Designing a Minibinder for a Polyisoprenoid-Binding Protein

A site built largely from loops poses a chemical problem: a binder has to cover greasy side chains while also accommodating the polar groups and exposed backbone between them. Here the target was a polyisoprenoid-binding protein from Solirubrobacterales, and the binder was a helical miniprotein of 80 residues. All structures and binding outcomes were computed predictions, not measurements.

Target sequence: MSTATTPITGTWTIDAVHSSVGFSVKHIVSRFRAGFEQVEGSFDADAGVLVGRAPVESIDVTQPDFRGHLLSPDFFDVANHPTIDFVSRELTLSPDGTATATGELTLLGVTKPVVATGEYTETTEGPAGTIFGLELEAKVDRHDFGLSWNMEAPGGRKVVGDEVTITVSLELLQQA

Starting binder: GVKELFERYFEEYIKVEKARGNKKLAKKLMKELMKKVKKDVKKILKESKSEEDKKEAIQMYRFFKFAVMVFLDQLEKEHQ

Predicted starting complex, target first:
Amino acid sequence: MSTATTPITGTWTIDAVHSSVGFSVKHIVSRFRAGFEQVEGSFDADAGVLVGRAPVESIDVTQPDFRGHLLSPDFFDVANHPTIDFVSRELTLSPDGTATATGELTLLGVTKPVVATGEYTETTEGPAGTIFGLELEAKVDRHDFGLSWNMEAPGGRKVVGDEVTITVSLELLQQA
Amino acid sequence: GVKELFERYFEEYIKVEKARGNKKLAKKLMKELMKKVKKDVKKILKESKSEEDKKEAIQMYRFFKFAVMVFLDQLEKEHQ
């Protein structure tokens, strides 16, 4: 409504406190959901380059056996692949409030193209300066990255689905 | 056989999933389900003369142990 907002130009830093990366995958008849904390990165609005990194050890699963399984070589293999990384090649913020990013996701050392879509906000003033919000969603097949673990029942039923929905919610702080 | 037993417990698991809006009830029913599974697996391992049945019983145990563990983790998160 207002035309007086600060334009989204220049370099912006991901505010790890107000940002999150989550994922969900089908688990039997419901969804397993988890998130990664300590997301770091930046956005060059002029070049359309978003760089993001999530430490695998920041996963928000605390039950020791489950967490140990997720960090093991069967899943995220944290000893060999401590981070999940994303770099956009193009990120477009459209006048209607939609956002589209194309780029590459690196998981388990495997890099694949990914398309994410979502929305962004107008800028506003926060305690540390000018901020805006960016929310993106992408869907990937975990097997493309070699993350193929599953649990199989007698008769062949499997626990974990193939498609992973990744949800990114960023608060971006203008660099001075 | 063991496959039929698995399907009976799987149907029970699905019913408990539908109760996830009631944290206390869902938690109780999943723990009860896991106790029943453990008991039947123990009986099969002790009494069965079929190596295939014993293998499938271990497989069933692992399936439900993992499924229930994940369900309970997610249930806690949903009701915080």
């Amino acid at each position: 409504m207002s035309t007086a907002t600060t334009p989204i130009t220049g370099t912006w830093t991901i505010d790890a406190v107000h940002s999150s990366v989550g994922f969900s995958v089908k688990h039997i008849v419901s969804r397993f959901r988890a998130g990664f904390e300590q997301v770091e990165g930046s956005f060059d609005a002029d070049a359309g380059v978003l760089v993001g990194r999530a430490p695998v050890e920041s996963i928000d699963v605390t039950q020791p056996d489950f967490r140990g399984h997720l960090l093991s070589p069967d899943f995220f293999d944290v000893a060999n692949h401590p981070t999940i990384d994303f770099v956009s090649r193009e990120l477009t913020l459209s006048p209607d409030g939609t956002a589209t990013a194309t780029g590459e996701l690196t998981l388990l050392g495997v890099t694949k193209p990914v398309v994410a879509t979502g929305e962004y906000t107008e800028t506003t003033e926060g305690p540390a300066g000018t901020i805006f919000g960016l929310e993106l969603e992408a869907k990937v097949d975990r097997h493309d990255f070699g993350l193929s673990w599953n649990m199989e029942a007698p008769g062949g039923r499997k626990v974990v689905g193939d498609e992973v929905t990744i949800t990114v919610s960023l608060e971006l702080l203008q660099q001075a | 056989g063991v496959k039929e037993l698995f399907e009976r417990y799987f149907e029970e698991y699905i019913k408990v999933e539908k109760a996830r809006g009631n944290k206390k009830l869902a938690k109780k029913l999943m723990k009860e389900l896991m106790k029943k599974v453990k008991k039947d697996v123990k009986k099969i391992l002790k009494e069965s003369k079929s190596e295939e049945d014993k293998k499938e019983a271990i497989q069933m145990y692992r399936f439900f142990k993992f499924a229930v563990m994940v369900f309970l983790d997610q249930l806690e998160k949903e009701h915080q």

The binder met the target with its first and third helices. In each round, a script made replacements in the current lead, the best design up to that point. Replaced residues always belonged to the binder, and the partners they touched belonged to the target.

Round 1 changed phenylalanine 63 to glutamine, phenylalanine 71 to leucine and lysine 77 to phenylalanine. On the third helix, Phe63 had rested against the target's Ile28, Met151, Ala153 and Val159, Lys77 had formed a salt bridge with Asp60, and Phe71 had no lasting partner. These replacements likely made a far looser binder than the starting design. No reliable complex emerged, perhaps because a hydrophobic anchor and a charge pair were removed together.

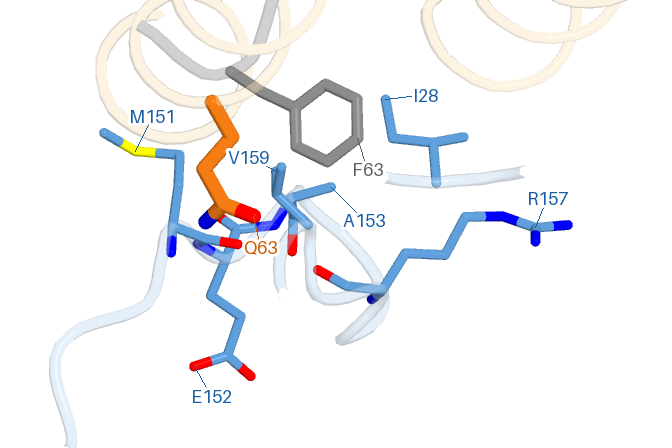
Phenylalanine 63 to glutamine, laid onto the earlier pose near target Ile28, Met151 and Val159, with the old side chain gray, the new one orange and target residues blue. In every panel, a dashed line is a polar contact in that particular model; the text goes by what most predictions agree on, which may be fewer bonds.

Round 2 changed lysine 3 to leucine, arginine 62 to lysine and phenylalanine 63 to tyrosine. Lys3 had touched the target's Pro154 and Gly155, Arg62 had touched Met151, and Phe63 had covered its hydrophobic patch. According to the prediction, this variant bound better, and it became the current lead. Leu3 kept Pro154 and Lys62 kept Met151, while Tyr63 held the patch and also reached Arg157. The longer aromatic may have helped, although its effect was not isolated.

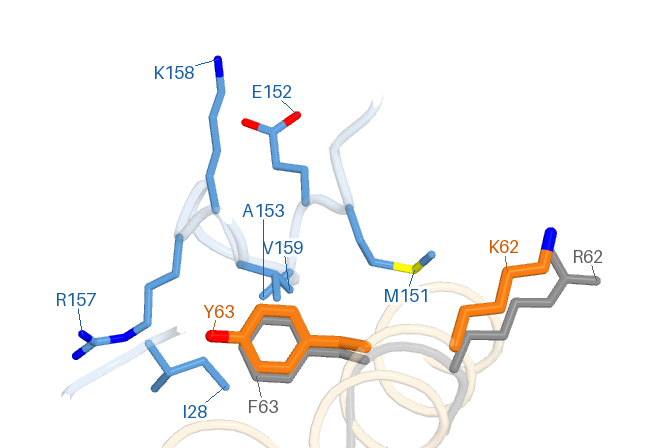
Phenylalanine 63 to tyrosine and arginine 62 to lysine, with target Ile28, Met151, Ala153, Arg157 and Val159.

Round 3 changed phenylalanine 66 to histidine. This third-helix ring had lain against the target's Phe66, His69, Trp149 and Val159. The replacement seemed favorable to modelled binding and was carried forward. The binder's His66 hydrogen-bonded to the target's His27 and leaned on Trp149 and Met151. Histidine offers a flat face and polar nitrogens, which probably suited a spot where greasy and polar groups met.

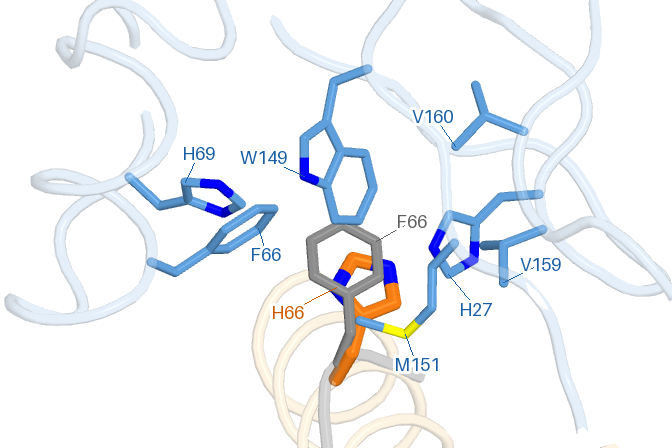
Phenylalanine 66 to histidine, with target His27, Phe66, His69, Trp149 and Met151.

Round 4 changed phenylalanine 6 to tyrosine and glutamine 74 to aspartate. Phe6, on the first helix, had touched the target's Ala153 and Pro154. Gln74 had lain along Phe32 and hydrogen-bonded to the backbone of Arg33. The pair hurt predicted binding badly and was discarded. Tyr6 gained a hydrogen bond to Arg157, but the binder's Glu7 lost its salt bridge there, and Asp74 only grazed Arg33. Aspartate is shorter than glutamine and lacks its hydrogen-bond donor, which may explain part of the loss.

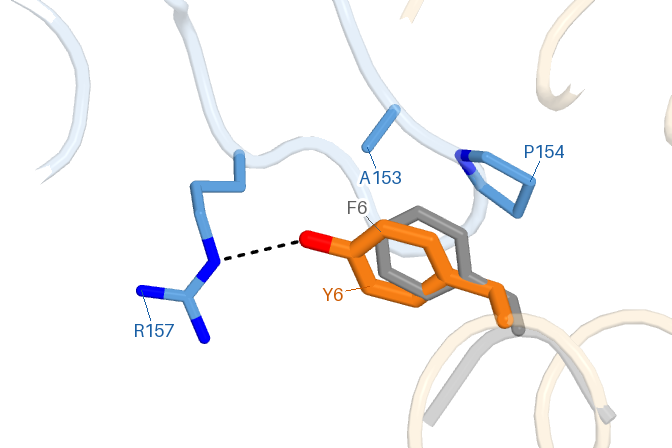
Phenylalanine 6 to tyrosine, with target Ala153, Pro154 and Arg157.

Round 5 changed phenylalanine 10 to tyrosine, valine 16 to alanine and glutamate 32 to lysine. Only Phe10, on the first helix, had steady partners, the target's Ile28 and Arg157. In predicted binding, the set was neither a gain nor a loss, and the current lead stayed. Tyr10 kept the same partners, while the other two positions still made no regular contact.

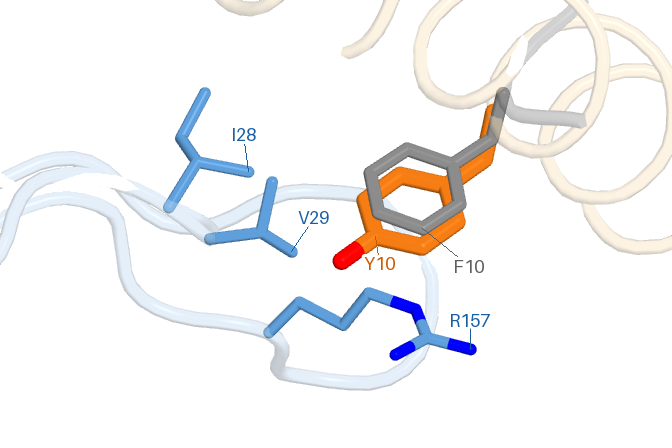
Phenylalanine 10 to tyrosine, with target Ile28, Val29 and Arg157.

Round 6 changed only phenylalanine 10 to tyrosine, again at the ring touching the target's Ile28 and Arg157. This likely left the binder neither tighter nor looser, and it was not kept. The ring's partners were unchanged, suggesting that the hydroxyl was tolerated but added little.

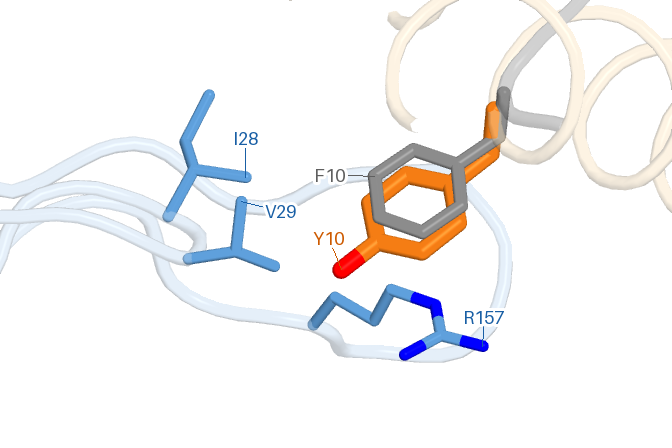
Phenylalanine 10 to tyrosine as a single replacement, beside target Ile28, Val29 and Arg157.

Round 7 changed glutamate 7 to aspartate, phenylalanine 10 to tyrosine and methionine 60 to arginine. Glu7 had paired with the target's Arg157, Phe10 had touched Ile28 and Arg157, and Met60 had brushed Pro154. The variant was predicted to bind far worse than the current lead and was dropped. Asp7 kept the salt bridge and Arg60 bonded to the backbone of Glu152, but the pose shifted, and the binder's Gln59 lost its backbone bonds to Glu152 and Ala153. Since Tyr10 alone had been neutral, the shorter acid or the new arginine probably disturbed the fit.

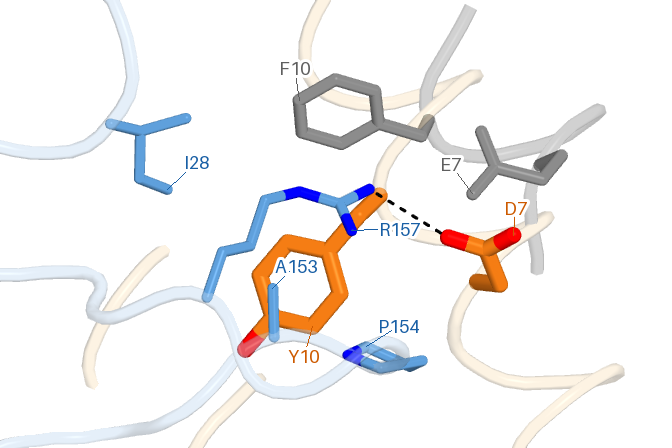
Phenylalanine 10 to tyrosine and glutamate 7 to aspartate, with target Ile28, Ala153, Pro154 and Arg157.

Round 8 changed phenylalanine 10 to tyrosine, glutamine 59 to tyrosine and valine 68 to glutamate. Phe10 had its usual partners, Gln59 had hydrogen-bonded to the target's backbone at Glu152 and Ala153, and Val68 had no steady contact. The combination appeared favorable in the model, and all three replacements entered the current lead. Tyr59 retained a bond to Glu152 and lay against Met151, Tyr10 added Ala153, and Glu68 stayed out of the interface. Tyrosine's blend of ring and hydroxyl plausibly suited that loop, though position 59 was not tested alone.

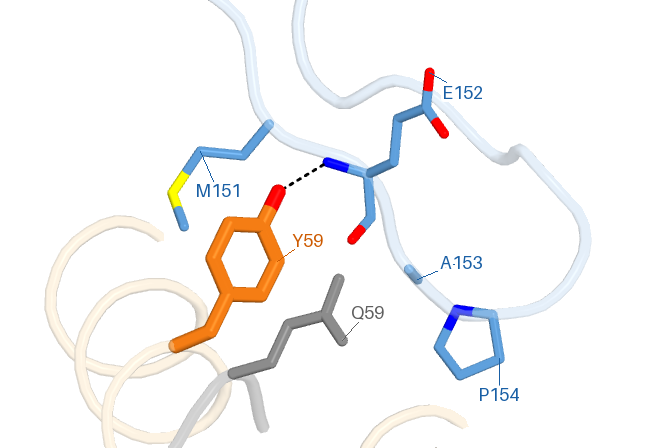
Glutamine 59 to tyrosine, with target Met151, Glu152, Ala153 and Pro154.

Round 9 changed tyrosine 10 to leucine, glutamate 11 to lysine and tyrosine 59 to glutamine. Tyr10 had touched the target's Ile28, Ala153 and Arg157, Tyr59 had held Met151 and Glu152, and Glu11 had no regular partner. The replacements hurt computed binding and were set aside. Leu10 reached only Arg157 and Gln59 only Pro154, so the two rings had probably supplied useful coverage.

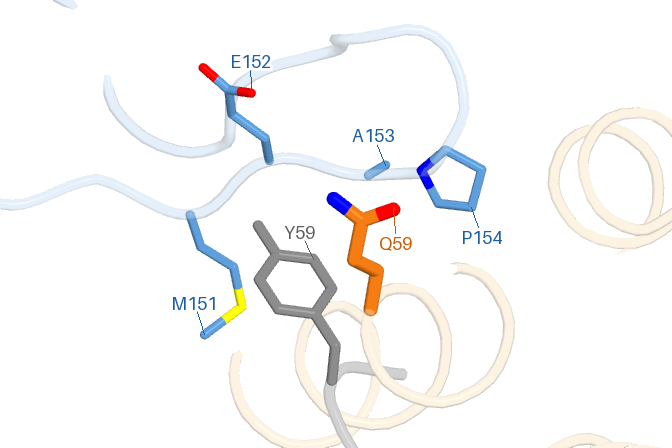
Tyrosine 59 to glutamine, with target Met151, Glu152, Ala153 and Pro154.

Round 10 changed phenylalanine 6 to valine, glutamate 17 to methionine and histidine 66 to tyrosine. Phe6 had touched the target's Ala153 and Pro154, while Glu17 and His66 had hydrogen-bonded to Ser30 and His27, respectively. In predicted binding, this was a large step backward, and the current lead stood. Val6 lost Ala153, Met17 hardly reached Ser30, and Tyr66 bonded to the target's His69 instead of His27. The binder's Tyr59 also lost its hold, so the damage may have had several sources.

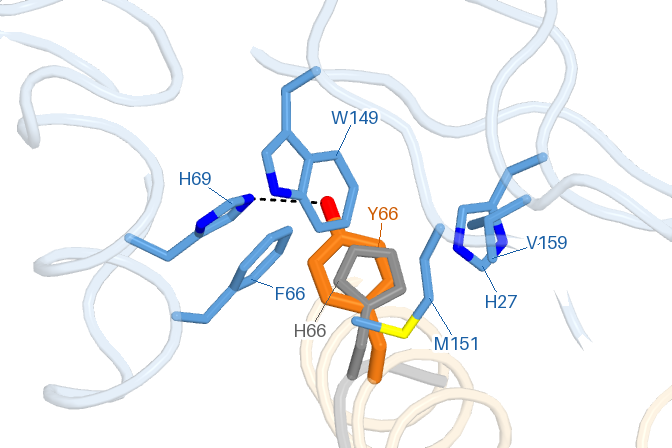
Histidine 66 to tyrosine, with target His27, His69, Trp149, Met151 and Val159.

Round 11 changed methionine 69 to tryptophan, where the third helix had met the target's Asp65 and Phe66. This likely made the binder no tighter or looser, and methionine stayed. Trp69 kept those partners and added the target's His69, but the extra surface apparently earned nothing.

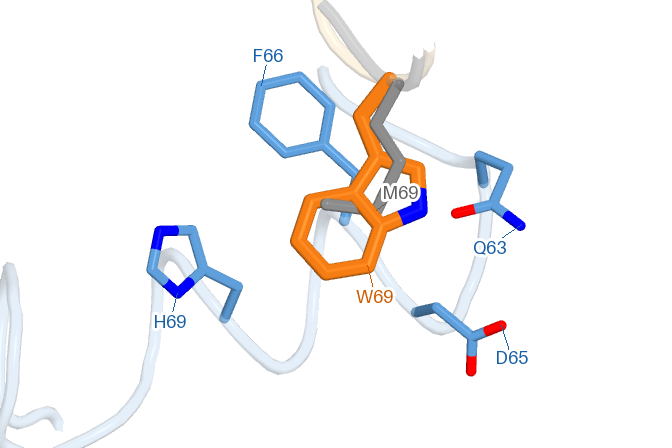
Methionine 69 to tryptophan, with target Asp65, Phe66 and His69.

Round 12 changed leucine 3 to glycine and tyrosine 13 to asparagine. Leu3 had skimmed the target's Pro154, and Tyr13 had rested on Ile28. According to the prediction, the variant bound about as well as the current lead, which was retained. Gly3 had no steady partner and Asn13 scarcely met Ile28, while the binder's Arg20 gained a hydrogen bond to Ser30. Either the old contacts mattered little or the new bond compensated.

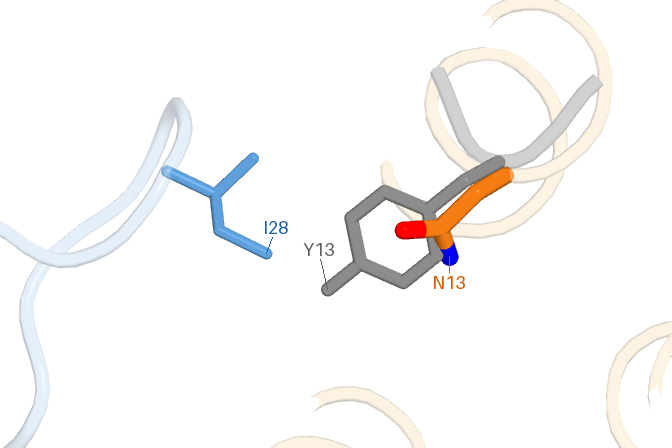
Tyrosine 13 to asparagine, beside target Ile28.

Round 13 changed methionine 69 to isoleucine, again opposite the target's Asp65 and Phe66. The replacement seemed inconsequential for modelled binding and was not adopted. Ile69 touched only Phe66. Together with the tryptophan result, this suggested that hydrophobic side chains of quite different shapes could serve here.

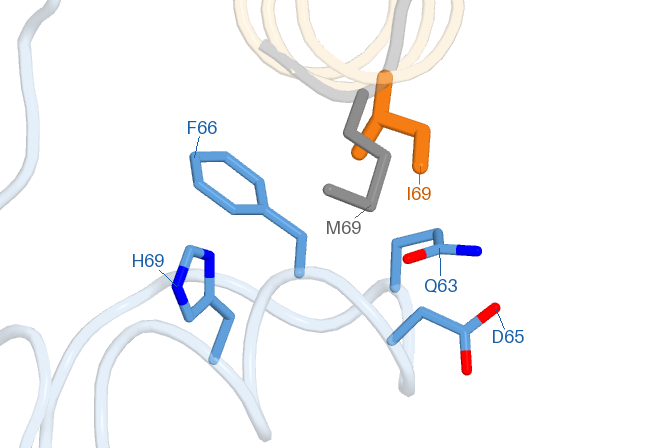
Methionine 69 to isoleucine, with target Asp65, Phe66 and His69.

Round 14 changed glutamate 17 to glutamine, lysine 62 to leucine and histidine 66 to tryptophan. Glu17 had bonded to the target's Ser30, Lys62 had grazed Met151, and His66 had bonded to His27 beside Trp149. The set severely hurt predicted binding and was discarded. The model found no dependable placement for the binder. Tryptophan may have been too bulky at position 66, but there were no contacts to confirm this.

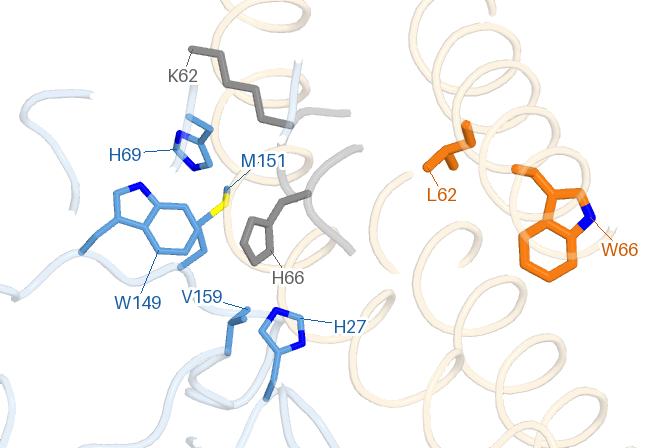
Histidine 66 to tryptophan and lysine 62 to leucine, laid onto the earlier pose near target His27, Trp149 and Met151.

Round 15 changed lysine 62 to arginine and tyrosine 63 to tryptophan. Lys62 had only brushed the target's Met151, whereas Tyr63 had covered Ile28, Met151, Glu152, Ala153 and Val159. In computed binding, the pair was an improvement, and it became the current lead. Trp63 kept the hydrophobic partners and hydrogen-bonded to the backbone of Glu152, while Arg62 remained marginal. The indole, a broad ring with its own donor, was the likelier contributor, although the two replacements were not separated.

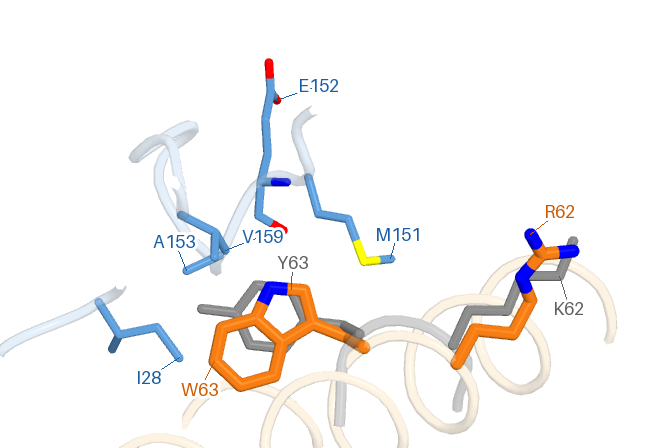
Tyrosine 63 to tryptophan and lysine 62 to arginine, with target Ile28, Met151, Glu152, Ala153 and Val159.

Round 16 changed histidine 66 to phenylalanine. The histidine had bonded to the target's His27 and touched Trp149 and Met151. The reversal likely made a looser binder, so histidine stayed. The restored ring nestled among the target's Phe66, His69, Phe75 and Trp149 but could not bond to His27. As in round 3, that polar link appeared to be worth more than added aromatic packing.

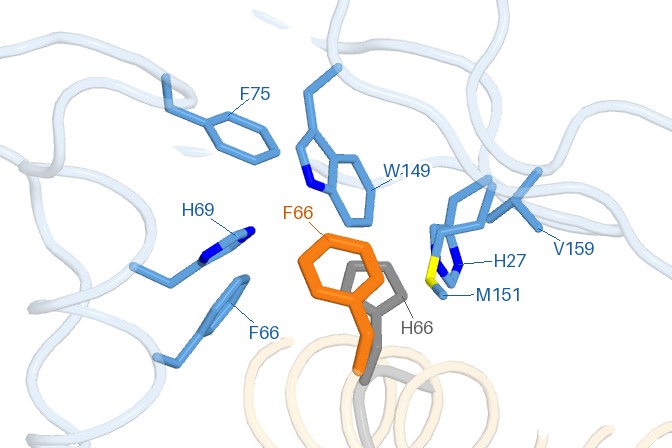
Histidine 66 to phenylalanine, with target His27, Phe66, His69, Phe75 and Trp149.

Round 17 changed tryptophan 63 to histidine and methionine 69 to lysine. Trp63 had spanned the target's Ile28, Met151, Ala153 and Val159, and Met69 had touched Asp65 and Phe66. The variant was predicted to bind far worse and was dropped. No trustworthy arrangement of the complex was found. Both replacements put polar groups against greasy surface, and either could have been responsible.

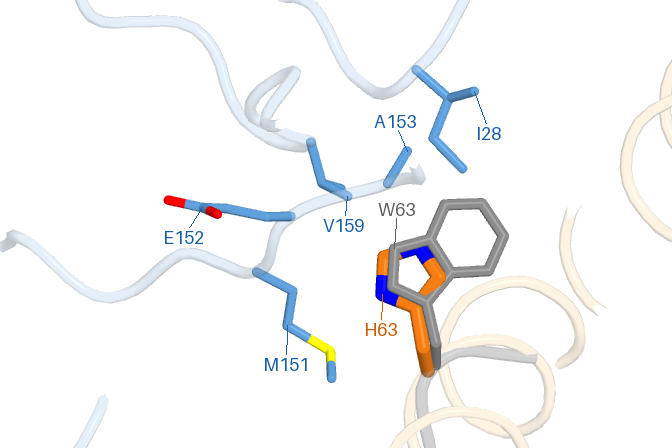
Tryptophan 63 to histidine, laid onto the earlier pose near target Ile28, Met151, Ala153 and Val159.

Round 18 changed tyrosine 59 to leucine, arginine 62 to tyrosine and glutamine 74 to lysine. Tyr59 had held the target's Met151 and Glu152, Arg62 had skimmed Met151, and Gln74 had bonded to the backbone of Arg33. The combination seemed strongly unfavorable to modelled binding and was not kept. Leu59 and Tyr62 made only glancing contact, and Lys74 bonded to Ser30, which lost its bond to the binder's Glu17. Giving up the backbone hydrogen bonds probably contributed.

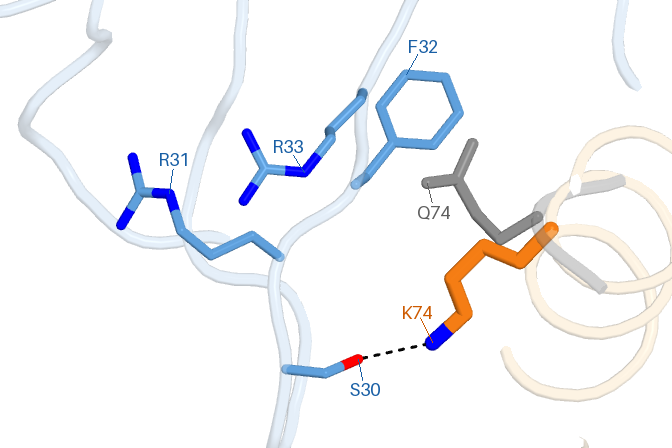
Glutamine 74 to lysine, with target Ser30, Arg31, Phe32 and Arg33.

The best design was therefore the one from round 15, with a confidently modelled interface and predicted binding far better than the start. It differed from the starting binder by Leu3, Tyr10, Tyr59, Trp63, His66 and Glu68.

Final binder: GVLELFERYYEEYIKVEKARGNKKLAKKLMKELMKKVKKDVKKILKESKSEEDKKEAIYMYRWFKHAEMVFLDQLEKEHQ

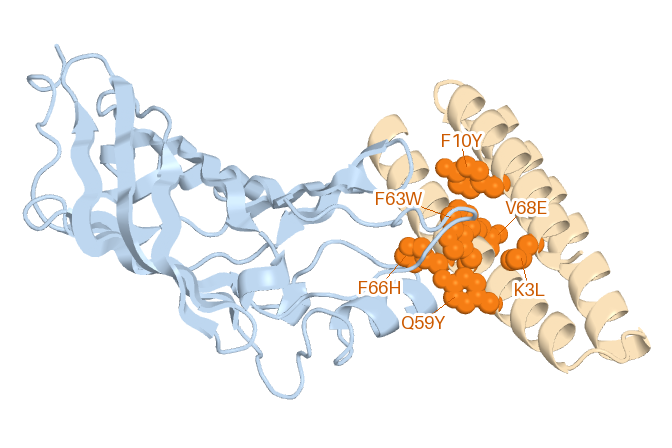
The final complex, with the target pale blue, the binder pale orange and side chains that differ from the start as orange spheres.

Overall, the predictions favored an interface carried by the binder's third helix. They preferred a large aromatic at position 63 over the target's Ile28, Met151, Ala153 and Val159, with tryptophan also bonding to the Glu152 backbone. The clearest evidence, from single replacements in both directions, supported histidine at binder position 66, facing the target's His27. The best design also used tyrosine at 59 against the target's Met151 and Glu152, glutamine at 74 for the Arg33 backbone, and lysine at 77 for Asp60. Its first helix supplied aromatics at 6 and 10 and a glutamate at 17 for the target's Ser30. Position 69 accepted varied hydrophobic side chains, while 3 and 13 seemed dispensable.

The predictions disfavored phenylalanine at binder position 66. Variants with larger rings there, smaller polar residues at 63, or replacements at 17, 74 or 77 also fared poorly, though always alongside other changes. What this target appeared to want was rings that covered its hydrophobic patches while offering hydrogen bonds to the polar groups next to them.